The target is the HicA family toxin of a type II toxin-antitoxin system from Chitinophaga: MNNLSSSGVSLDTFRSFLLSKGFQFRFIPGGFEKWARPGKDRPVIIRMYQDPVPQFIVRTALRGILLRQEELQAFIDQELA
The binder is a nanobody, and this is its starting sequence: QVQLVESGGGSVQPGESLRLSCQASGRTFRIIGGAWYRQAPGKQRELVARILPRGGKLYGDSAWGRFTISRDNTRNTVYLQMTSLNVEDTAVYYCNGKLASVDDPRDRREYWGRGTQVTVSS

The two are predicted to dock like this:
Amino acid sequence: MNNLSSSGVSLDTFRSFLLSKGFQFRFIPGGFEKWARPGKDRPVIIRMYQDPVPQFIVRTALRGILLRQEELQAFIDQELA
Amino acid sequence: QVQLVESGGGSVQPGESLRLSCQASGRTFRIIGGAWYRQAPGKQRELVARILPRGGKLYGDSAWGRFTISRDNTRNTVYLQMTSLNVEDTAVYYCNGKLASVDDPRDRREYWGRGTQVTVSS
Repeated sequence: MNNLSSSGVSLDTFRSFLLSKGFQFRFIPGGFEKWARPGKDRPVIIRMYQDPVPQFIVRTALRGILLRQEELQAFIDQELA
Repeated sequence: QVQLVESGGGSVQPGESLRLSCQASGRTFRIIGGAWYRQAPGKQRELVARILPRGGKLYGDSAWGRFTISRDNTRNTVYLQMTSLNVEDTAVYYCNGKLASVDDPRDRREYWGRGTQVTVSS
């Protein structure tokens, strides 16, 4: 279900992944949410109500925070196990 | 039929605390995630706090540092512990619950409670 290949990642799964990497949630106006961690890389901004998070957005976010898709996939696999 | 029932609202003075509860009725579905929203007169409904199925917690700007969301699976209940309340926290607080069927956890549904009033005034 929460496969990276074609449909993207469940919004709640992606939120959980960001939390596991030390990111904190902040609301911003316009139906967006901002994820940041202190003194680190670029914030991740995603739509608050877009579920699943599209694959393009996931890839762009991971590149901006210097994490690999393999890390996200491992997180998803543990959730399914 | 499953219902979400909020309780714990009421009138308090600034600086006091309240604990809101949101319980799913029956035993057919379990709360796996939940959220509290609030709406003051003349304002838009805003997210106060959310607990994700894996236990992660999100807080809106108005709640950060003062409120804590939690879940008790044995009571099928989501809580919002509110501390250091001020007059700007006066609102109707709504529970939004994500529930999963006990028999088929992939059968997931989302419900809203009817709301509980919180009033903070001298």

Residues are numbered sequentially along each chain. On the target, the site combines a helix running from Asp12 to Ser20, strand residues including Phe25 and Trp35, and the stretch around Phe75. The starting binder meets it mostly with its second CDR loop: Leu52 lies against the target's Asp12 and Arg15, Pro53 against Asp12, Arg54 against Phe75 and Glu79, and Leu58 against Leu19, Phe25 and Trp35. Framework Leu47 also touches Phe25, Arg50 sits near the like-charged Arg15, and Lys98 in the third CDR loop forms a salt bridge with Asp12. Everything here is in silico: structures and verdicts on binding alike come from a model's reading of the interface, not from measurement.

In the first step, binder Gly56 only grazes the target's Leu19, while Leu58 packs against Leu19, Phe25 and Trp35. Does putting tyrosine in place of Gly56 and phenylalanine in place of Leu58 reduce the binder's predicted affinity for the target? No, it is predicted to raise it, and the pair becomes the incumbent. Tyr56 now covers Ser16, Leu19, Ser20 and Phe75, and Phe58 adds Arg15 to the old contacts. Two aromatic rings probably bury more of this greasy surface, though the step cannot divide the credit.

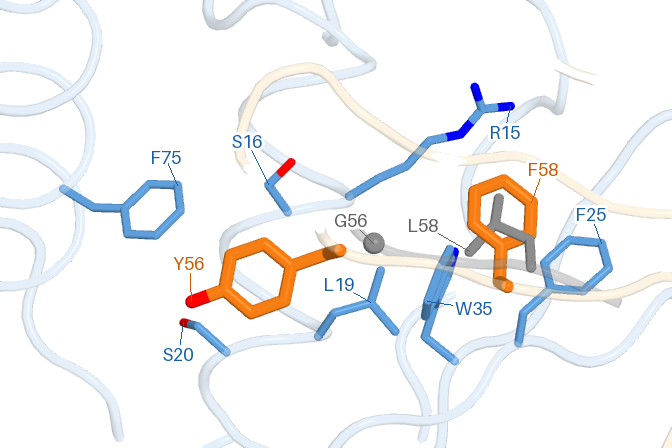
Tyrosine for Gly56 and phenylalanine for Leu58, with old side chains gray, new ones orange, and target residues including Leu19, Phe25, Trp35 and Phe75 blue. Here and below, any dashes link polar atoms that lie close in one sampled model; a bond that most other predictions lack is treated as absent in the text.

Binder Leu52 now touches the target's Asp12, Arg15 and Ser16. I'd welcome your opinion on whether phenylalanine in place of Leu52 pushes the predicted affinity up or down. Down, and by a large margin; the incumbent stays. The model finds no pose it trusts, so there are no new contacts to read. Perhaps the bulkier ring does not fit where leucine does.

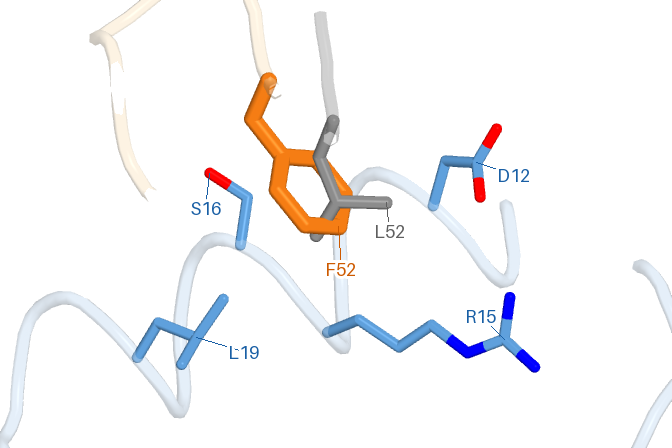
Phenylalanine in place of Leu52, near the target's Asp12, Arg15, Ser16 and Leu19.

The same leucine, with the same three neighbors, can also be made smaller. Is predicted binding diminished in the variant with valine in place of Leu52? Yes, heavily diminished, and the incumbent is kept. Again no reliable pose emerges. Valine is shorter than leucine, so it may fall short of the contacts leucine makes.

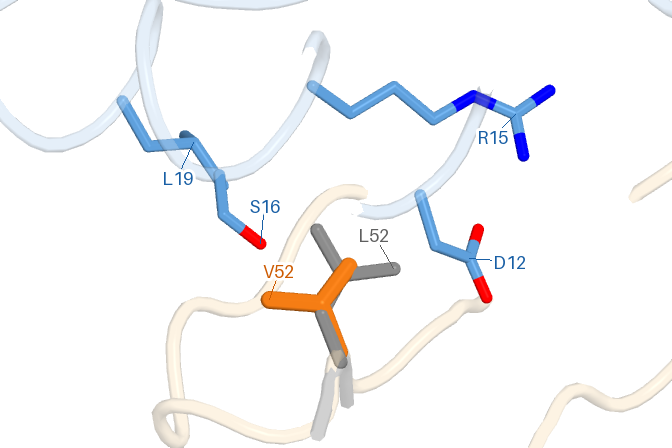
Valine in place of Leu52, near the target's Asp12, Arg15, Ser16 and Leu19.

Next come two swaps together: arginine in place of Tyr56, which covers the target's Ser16, Leu19, Ser20 and Phe75, and tryptophan in place of Phe58, which packs on Arg15, Leu19, Phe25 and Trp35. Do they reduce the predicted affinity? Yes, by a wide margin, so the incumbent stands. The model cannot place this variant with confidence. Losing the ring at 56 may matter, but the larger ring at 58 changes too, and this step cannot separate them.

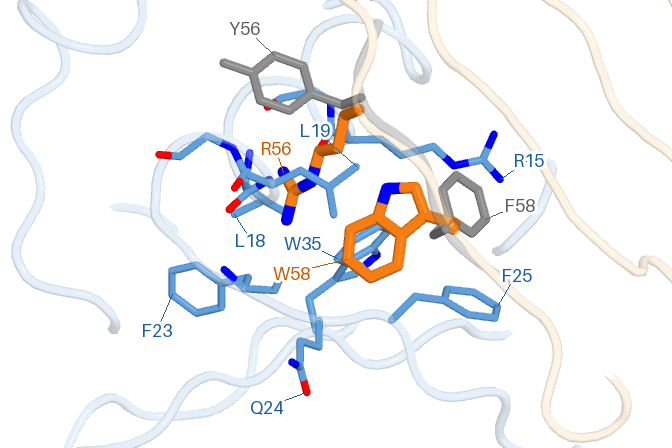
Arginine for Tyr56 and tryptophan for Phe58, laid onto the earlier design's pose, near the target's Arg15, Leu19, Phe25 and Trp35.

Binder Pro53 rests on the target's Asp12, and Lys57 just brushes Leu19. What is your view: does leucine in place of both push the predicted affinity up or down? Down, plainly, and the incumbent remains. Leu53 leaves Asp12 and leans on Glu79 instead, while Leu57 still only brushes Leu19. An oily side chain beside an acid is a poor match, which may be part of the cost.

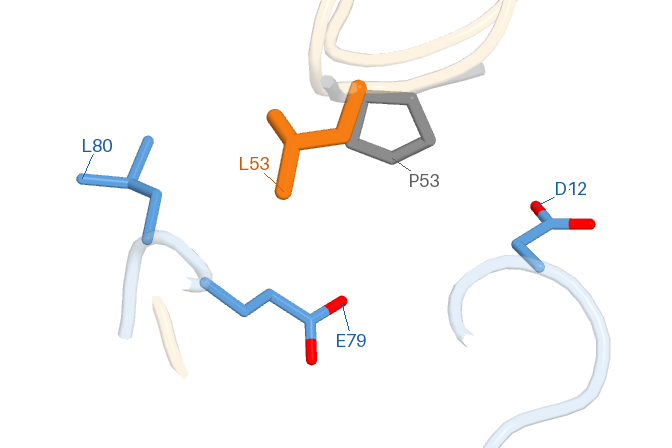
Leucine in place of Pro53, near the target's Asp12, Glu79 and Leu80.

Binder Arg54 packs on the target's Phe75 and Glu79, and its side chain hydrogen-bonds to the backbone of Phe75. Is predicted binding diminished when tyrosine takes the place of Arg54? Yes, severely, and the incumbent holds. No dependable pose is found. Tyrosine lacks arginine's positive charge, which may be missed beside acidic Glu79.

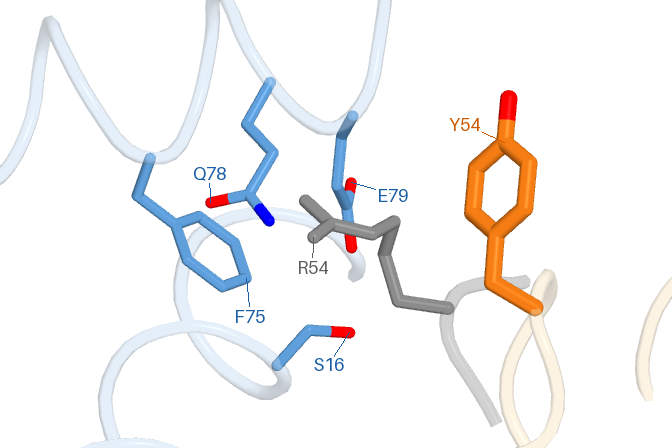
Tyrosine in place of Arg54, near the target's Ser16, Phe75, Gln78 and Glu79.

Two swaps now fall at the margins: tryptophan in place of Tyr59, which merely skims the target's Phe25, and isoleucine in place of Val102, which has no steady contact with the target. Do they reduce the predicted affinity? No, they are predicted to raise it, and both are carried into a new incumbent. Yet Trp59 still only skims Phe25, and Ile102 still has no steady partner. The contacts do not explain the gain, nor say which swap brings it.

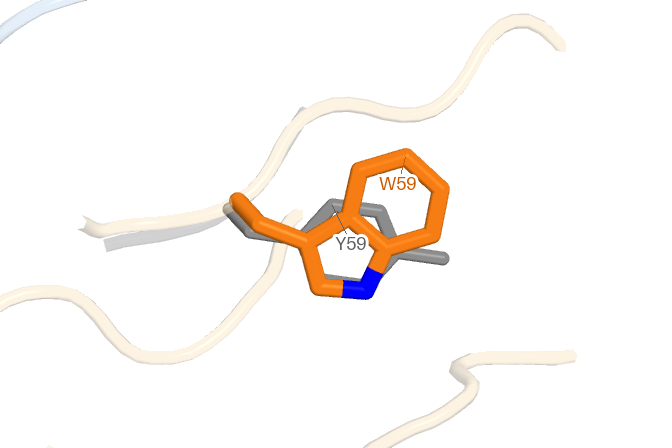
Tryptophan in place of Tyr59, with no target residue close enough to be drawn.

Consider proline in place of Phe58, the residue lying on the target's Arg15, Leu19, Phe25 and Trp35, along with arginine in place of Trp59, which grazes Phe25. Would you expect the predicted affinity to go up or down? Down, by a lot; the incumbent is unchanged. The model offers no convincing pose. Proline has no aromatic ring to lay on Phe25 and Trp35, a likely loss, though the swap at 59 may contribute.

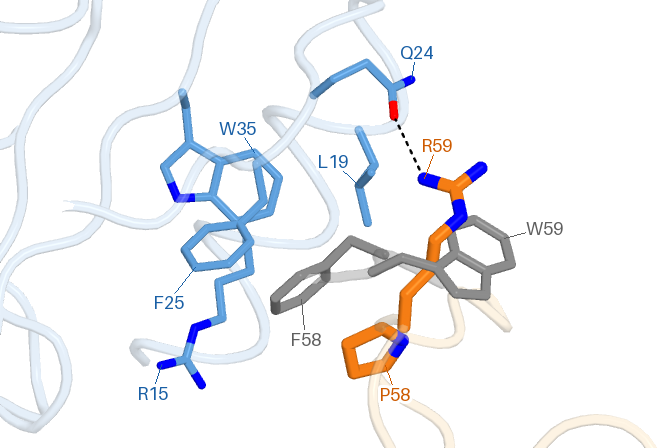
Proline for Phe58 and arginine for Trp59, near the target's Arg15, Leu19, Phe25 and Trp35.

Binder Arg50 sits close to the target's Arg15, like charge facing like, and Lys98 forms salt bridges with Asp12 and Asp51. Is predicted binding diminished with glutamine in place of Arg50 and tyrosine in place of Lys98? Yes, drastically, and the incumbent stays put. No trustworthy pose remains. Tyrosine cannot replace lysine's positive charge between two acids, which may outweigh any relief at 50, but the swaps were not tried apart.

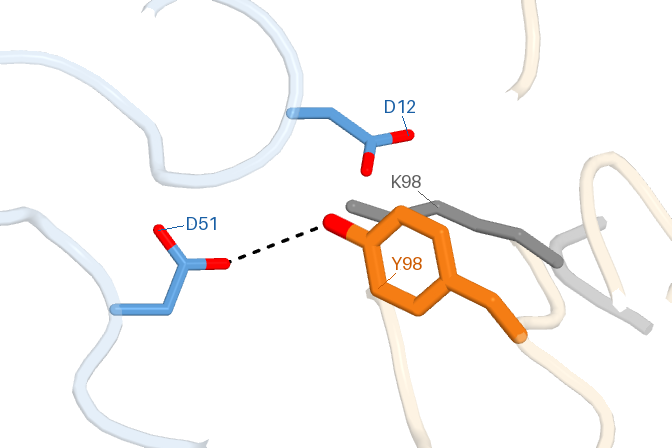
Tyrosine in place of Lys98, near the target's Asp12 and Asp51.

Return to Tyr56, which spans the target's Ser16, Leu19, Ser20 and Phe75. Does leucine in place of Tyr56 reduce the predicted affinity? Yes, greatly, and the incumbent survives. The pose is lost to the model's confidence. This swap stands alone, so the drop belongs to position 56: greasiness without an aromatic ring appears not to be enough.

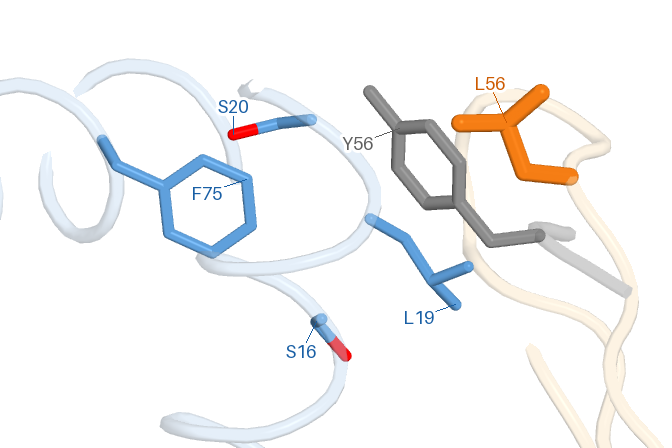
Leucine in place of Tyr56, near the target's Ser16, Leu19, Ser20 and Phe75.

Binder Arg54 packs on the target's Phe75 and bonds to its backbone; Phe58 covers Arg15, Leu19, Phe25 and Trp35. Up or down, do you think, for the predicted affinity with asparagine in place of Arg54 and leucine in place of Phe58? Down, far down, and the incumbent persists. No pose can be relied on. Asparagine is shorter and uncharged, and leucine has no ring; either loss might be responsible.

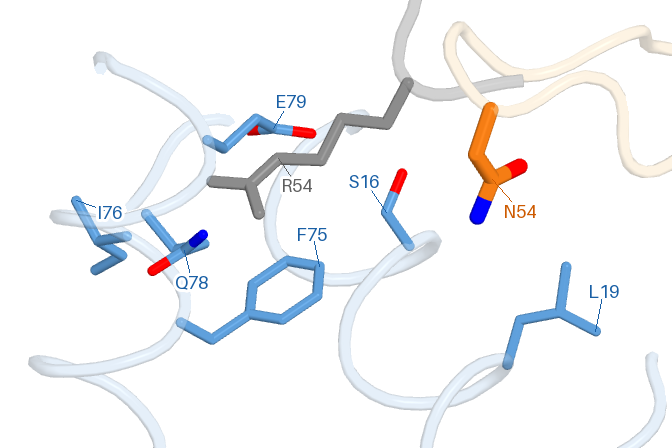
Asparagine in place of Arg54, near the target's Ser16, Phe75, Gln78 and Glu79.

Binder Pro53 still packs on the target's Asp12. Is predicted binding diminished in the variant with serine in place of Pro53? No, it is enhanced, and serine joins the incumbent. Ser53 hydrogen-bonds to Asp12 through both its backbone and its side chain. A small polar residue probably suits an acid better than proline, which has no polar side chain.

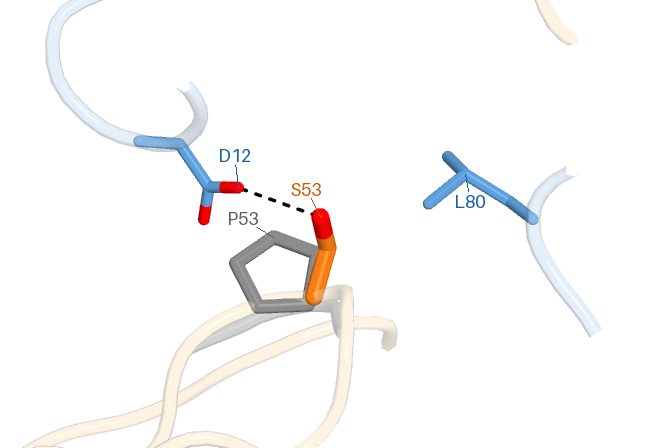
Serine in place of Pro53, near the target's Asp12 and Leu80.

In this incumbent, Ser53 holds the target's Asp12 by those two bonds, while the side chain of Arg54 bonds to Thr13 and to the backbones of Phe75 and Ile76, and packs on Phe75. Do leucine in place of Ser53 and lysine in place of Arg54 reduce the predicted affinity? Yes, by a large amount; the incumbent is retained. Leu53 keeps only the backbone bond, and Lys54 keeps only the packing on Phe75. The lost hydrogen bonds are a reasonable suspect, shared between two positions.

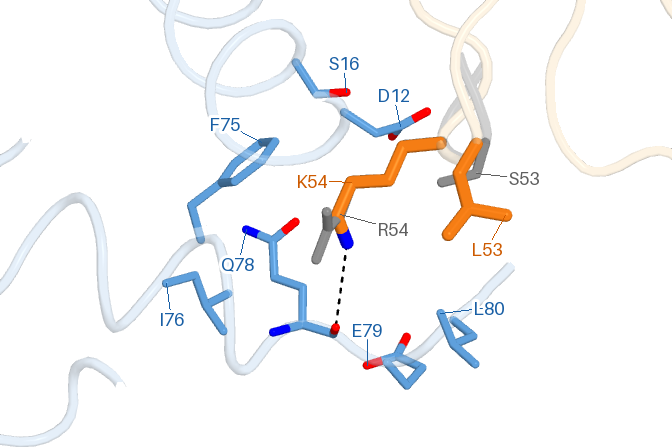
Leucine for Ser53 and lysine for Arg54, near the target's Asp12, Phe75, Ile76 and Glu79.

Now take tyrosine in place of Leu52, which touches the target's Asp12, Arg15 and Ser16, with valine in place of Phe58, which touches Arg15, Leu19, Phe25 and Trp35. Which way does the predicted affinity move? Sharply down, leaving the incumbent as it was. The model settles on no credible pose. One position gains bulk and the other loses its ring, so either could be at fault.

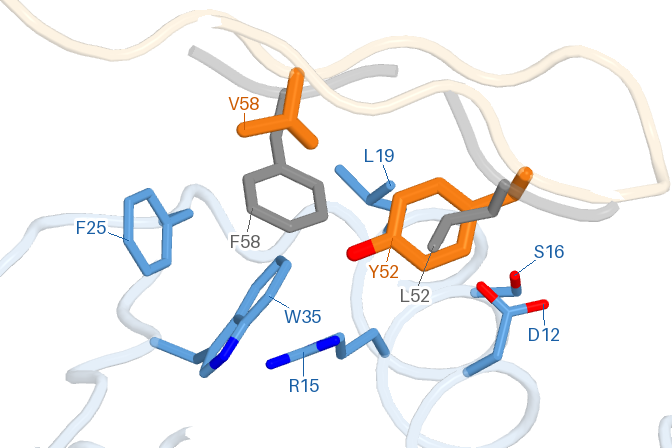
Tyrosine for Leu52 and valine for Phe58, near the target's Asp12, Arg15, Phe25 and Trp35.

Two more swaps arrive together: serine in place of Tyr56, the residue over Ser16, Leu19, Ser20 and Phe75 of the target, and tyrosine in place of Phe58, on Arg15, Leu19, Phe25 and Trp35. Is predicted binding diminished? Yes, very much so, and the incumbent stays. Tyr58 keeps Leu19, Phe25 and Trp35 and gains a hydrogen bond to Arg15; elsewhere, binder Tyr37 reaches Met48 and Trp112 reaches Tyr49. Ser56, however, merely grazes Leu19, so the lost coverage there is the likelier cost.

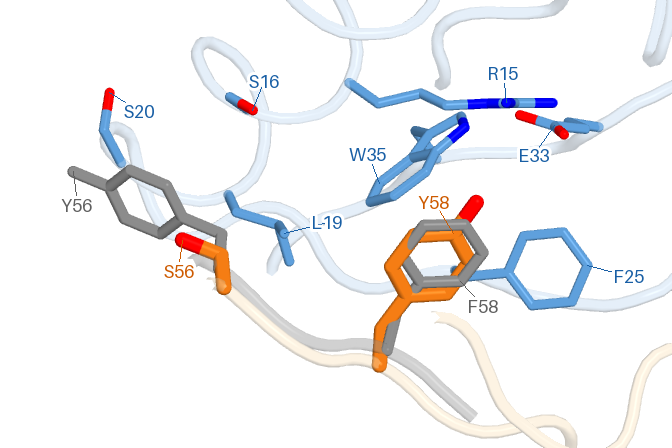
Serine for Tyr56 and tyrosine for Phe58, near the target's Arg15, Leu19, Phe25 and Trp35.

Binder Ser53 makes its two bonds to the target's Asp12, and Phe58 its contacts with Arg15, Leu19, Phe25 and Trp35. Do threonine in place of Ser53 and leucine in place of Phe58 reduce the predicted affinity? Yes, markedly, so the incumbent is kept. Thr53 retains both bonds, and Leu47 gains Phe27, but Leu58 loses Arg15. The missing ring at 58 is the likelier cause, though not a proven one.

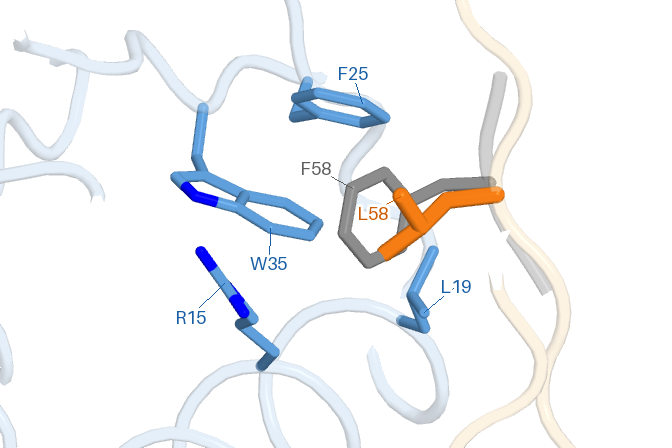
Leucine in place of Phe58, near the target's Arg15, Leu19, Phe25 and Trp35.

Finally, Tyr56, on the target's Ser16, Leu19, Ser20 and Phe75, is changed by itself. Would arginine in place of Tyr56 send the predicted affinity up or down? Down, steeply, and the incumbent stands. Arg56 keeps Ser16 and Leu19 and gains a salt bridge with Glu79. But its contacts with Ser20 and Phe75 go, Arg54 trades its packing on Phe75 for a bond to the backbone of Glu79, and Ser53 loses its side-chain bond to Asp12. The new charge pair seems not to repay the lost packing.

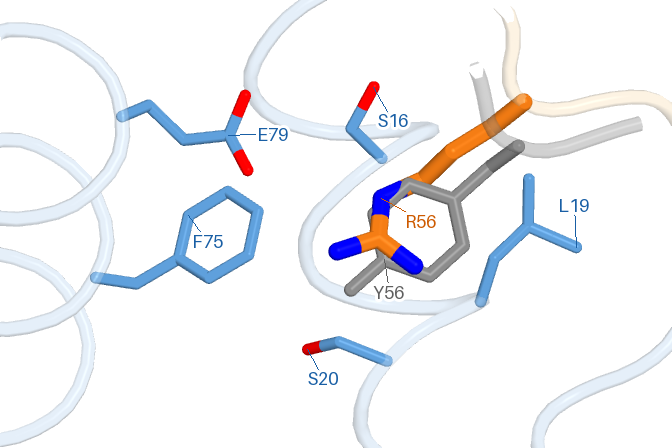
Arginine in place of Tyr56, near the target's Ser16, Leu19, Phe75 and Glu79.

The best design is therefore the incumbent with Ser53, Tyr56, Phe58, Trp59 and Ile102, predicted to bind far better than the start: QVQLVESGGGSVQPGESLRLSCQASGRTFRIIGGAWYRQAPGKQRELVARILSRGYKFWGDSAWGRFTISRDNTRNTVYLQMTSLNVEDTAVYYCNGKLASIDDPRDRREYWGRGTQVTVSS

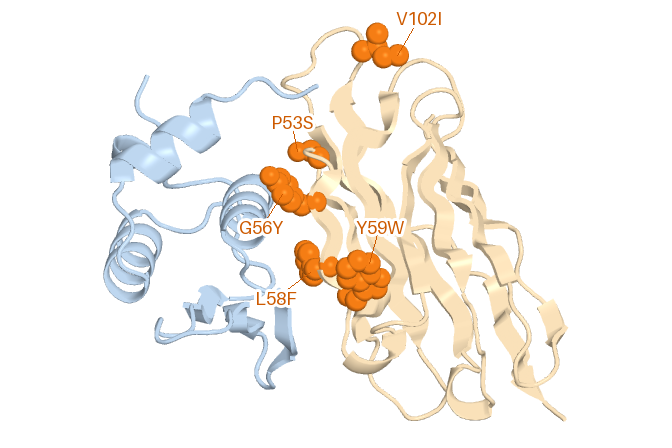
The whole final complex, target pale blue and binder pale orange, with side chains that differ from the start as orange spheres.

What does this target want from a binder? The predictions favor a second CDR loop of closely matched side chains. Position 52 wants leucine against Asp12, Arg15 and Ser16: phenylalanine and valine each fail alone, and tyrosine fails in company. Position 53 favors a small polar residue facing Asp12; serine beats proline, threonine keeps the same bonds but was never tried alone, and leucine is best avoided. Position 54 favors arginine, whose charge and hydrogen bonds serve the surface around Phe75; tyrosine fails alone, lysine and asparagine only in pairs. Position 56 wants tyrosine's ring across Leu19 and Phe75, since leucine and arginine each fail alone. Position 58 appears to favor phenylalanine against Leu19, Phe25 and Trp35, but every alternative there was tested alongside another swap. Keeping Lys98 near the target's acids looks prudent, with the same doubt. The gain from Trp59 and Ile102 remains unexplained. Above all, the predictions advise against giving up well-packed aromatic contact for a single new charge pair.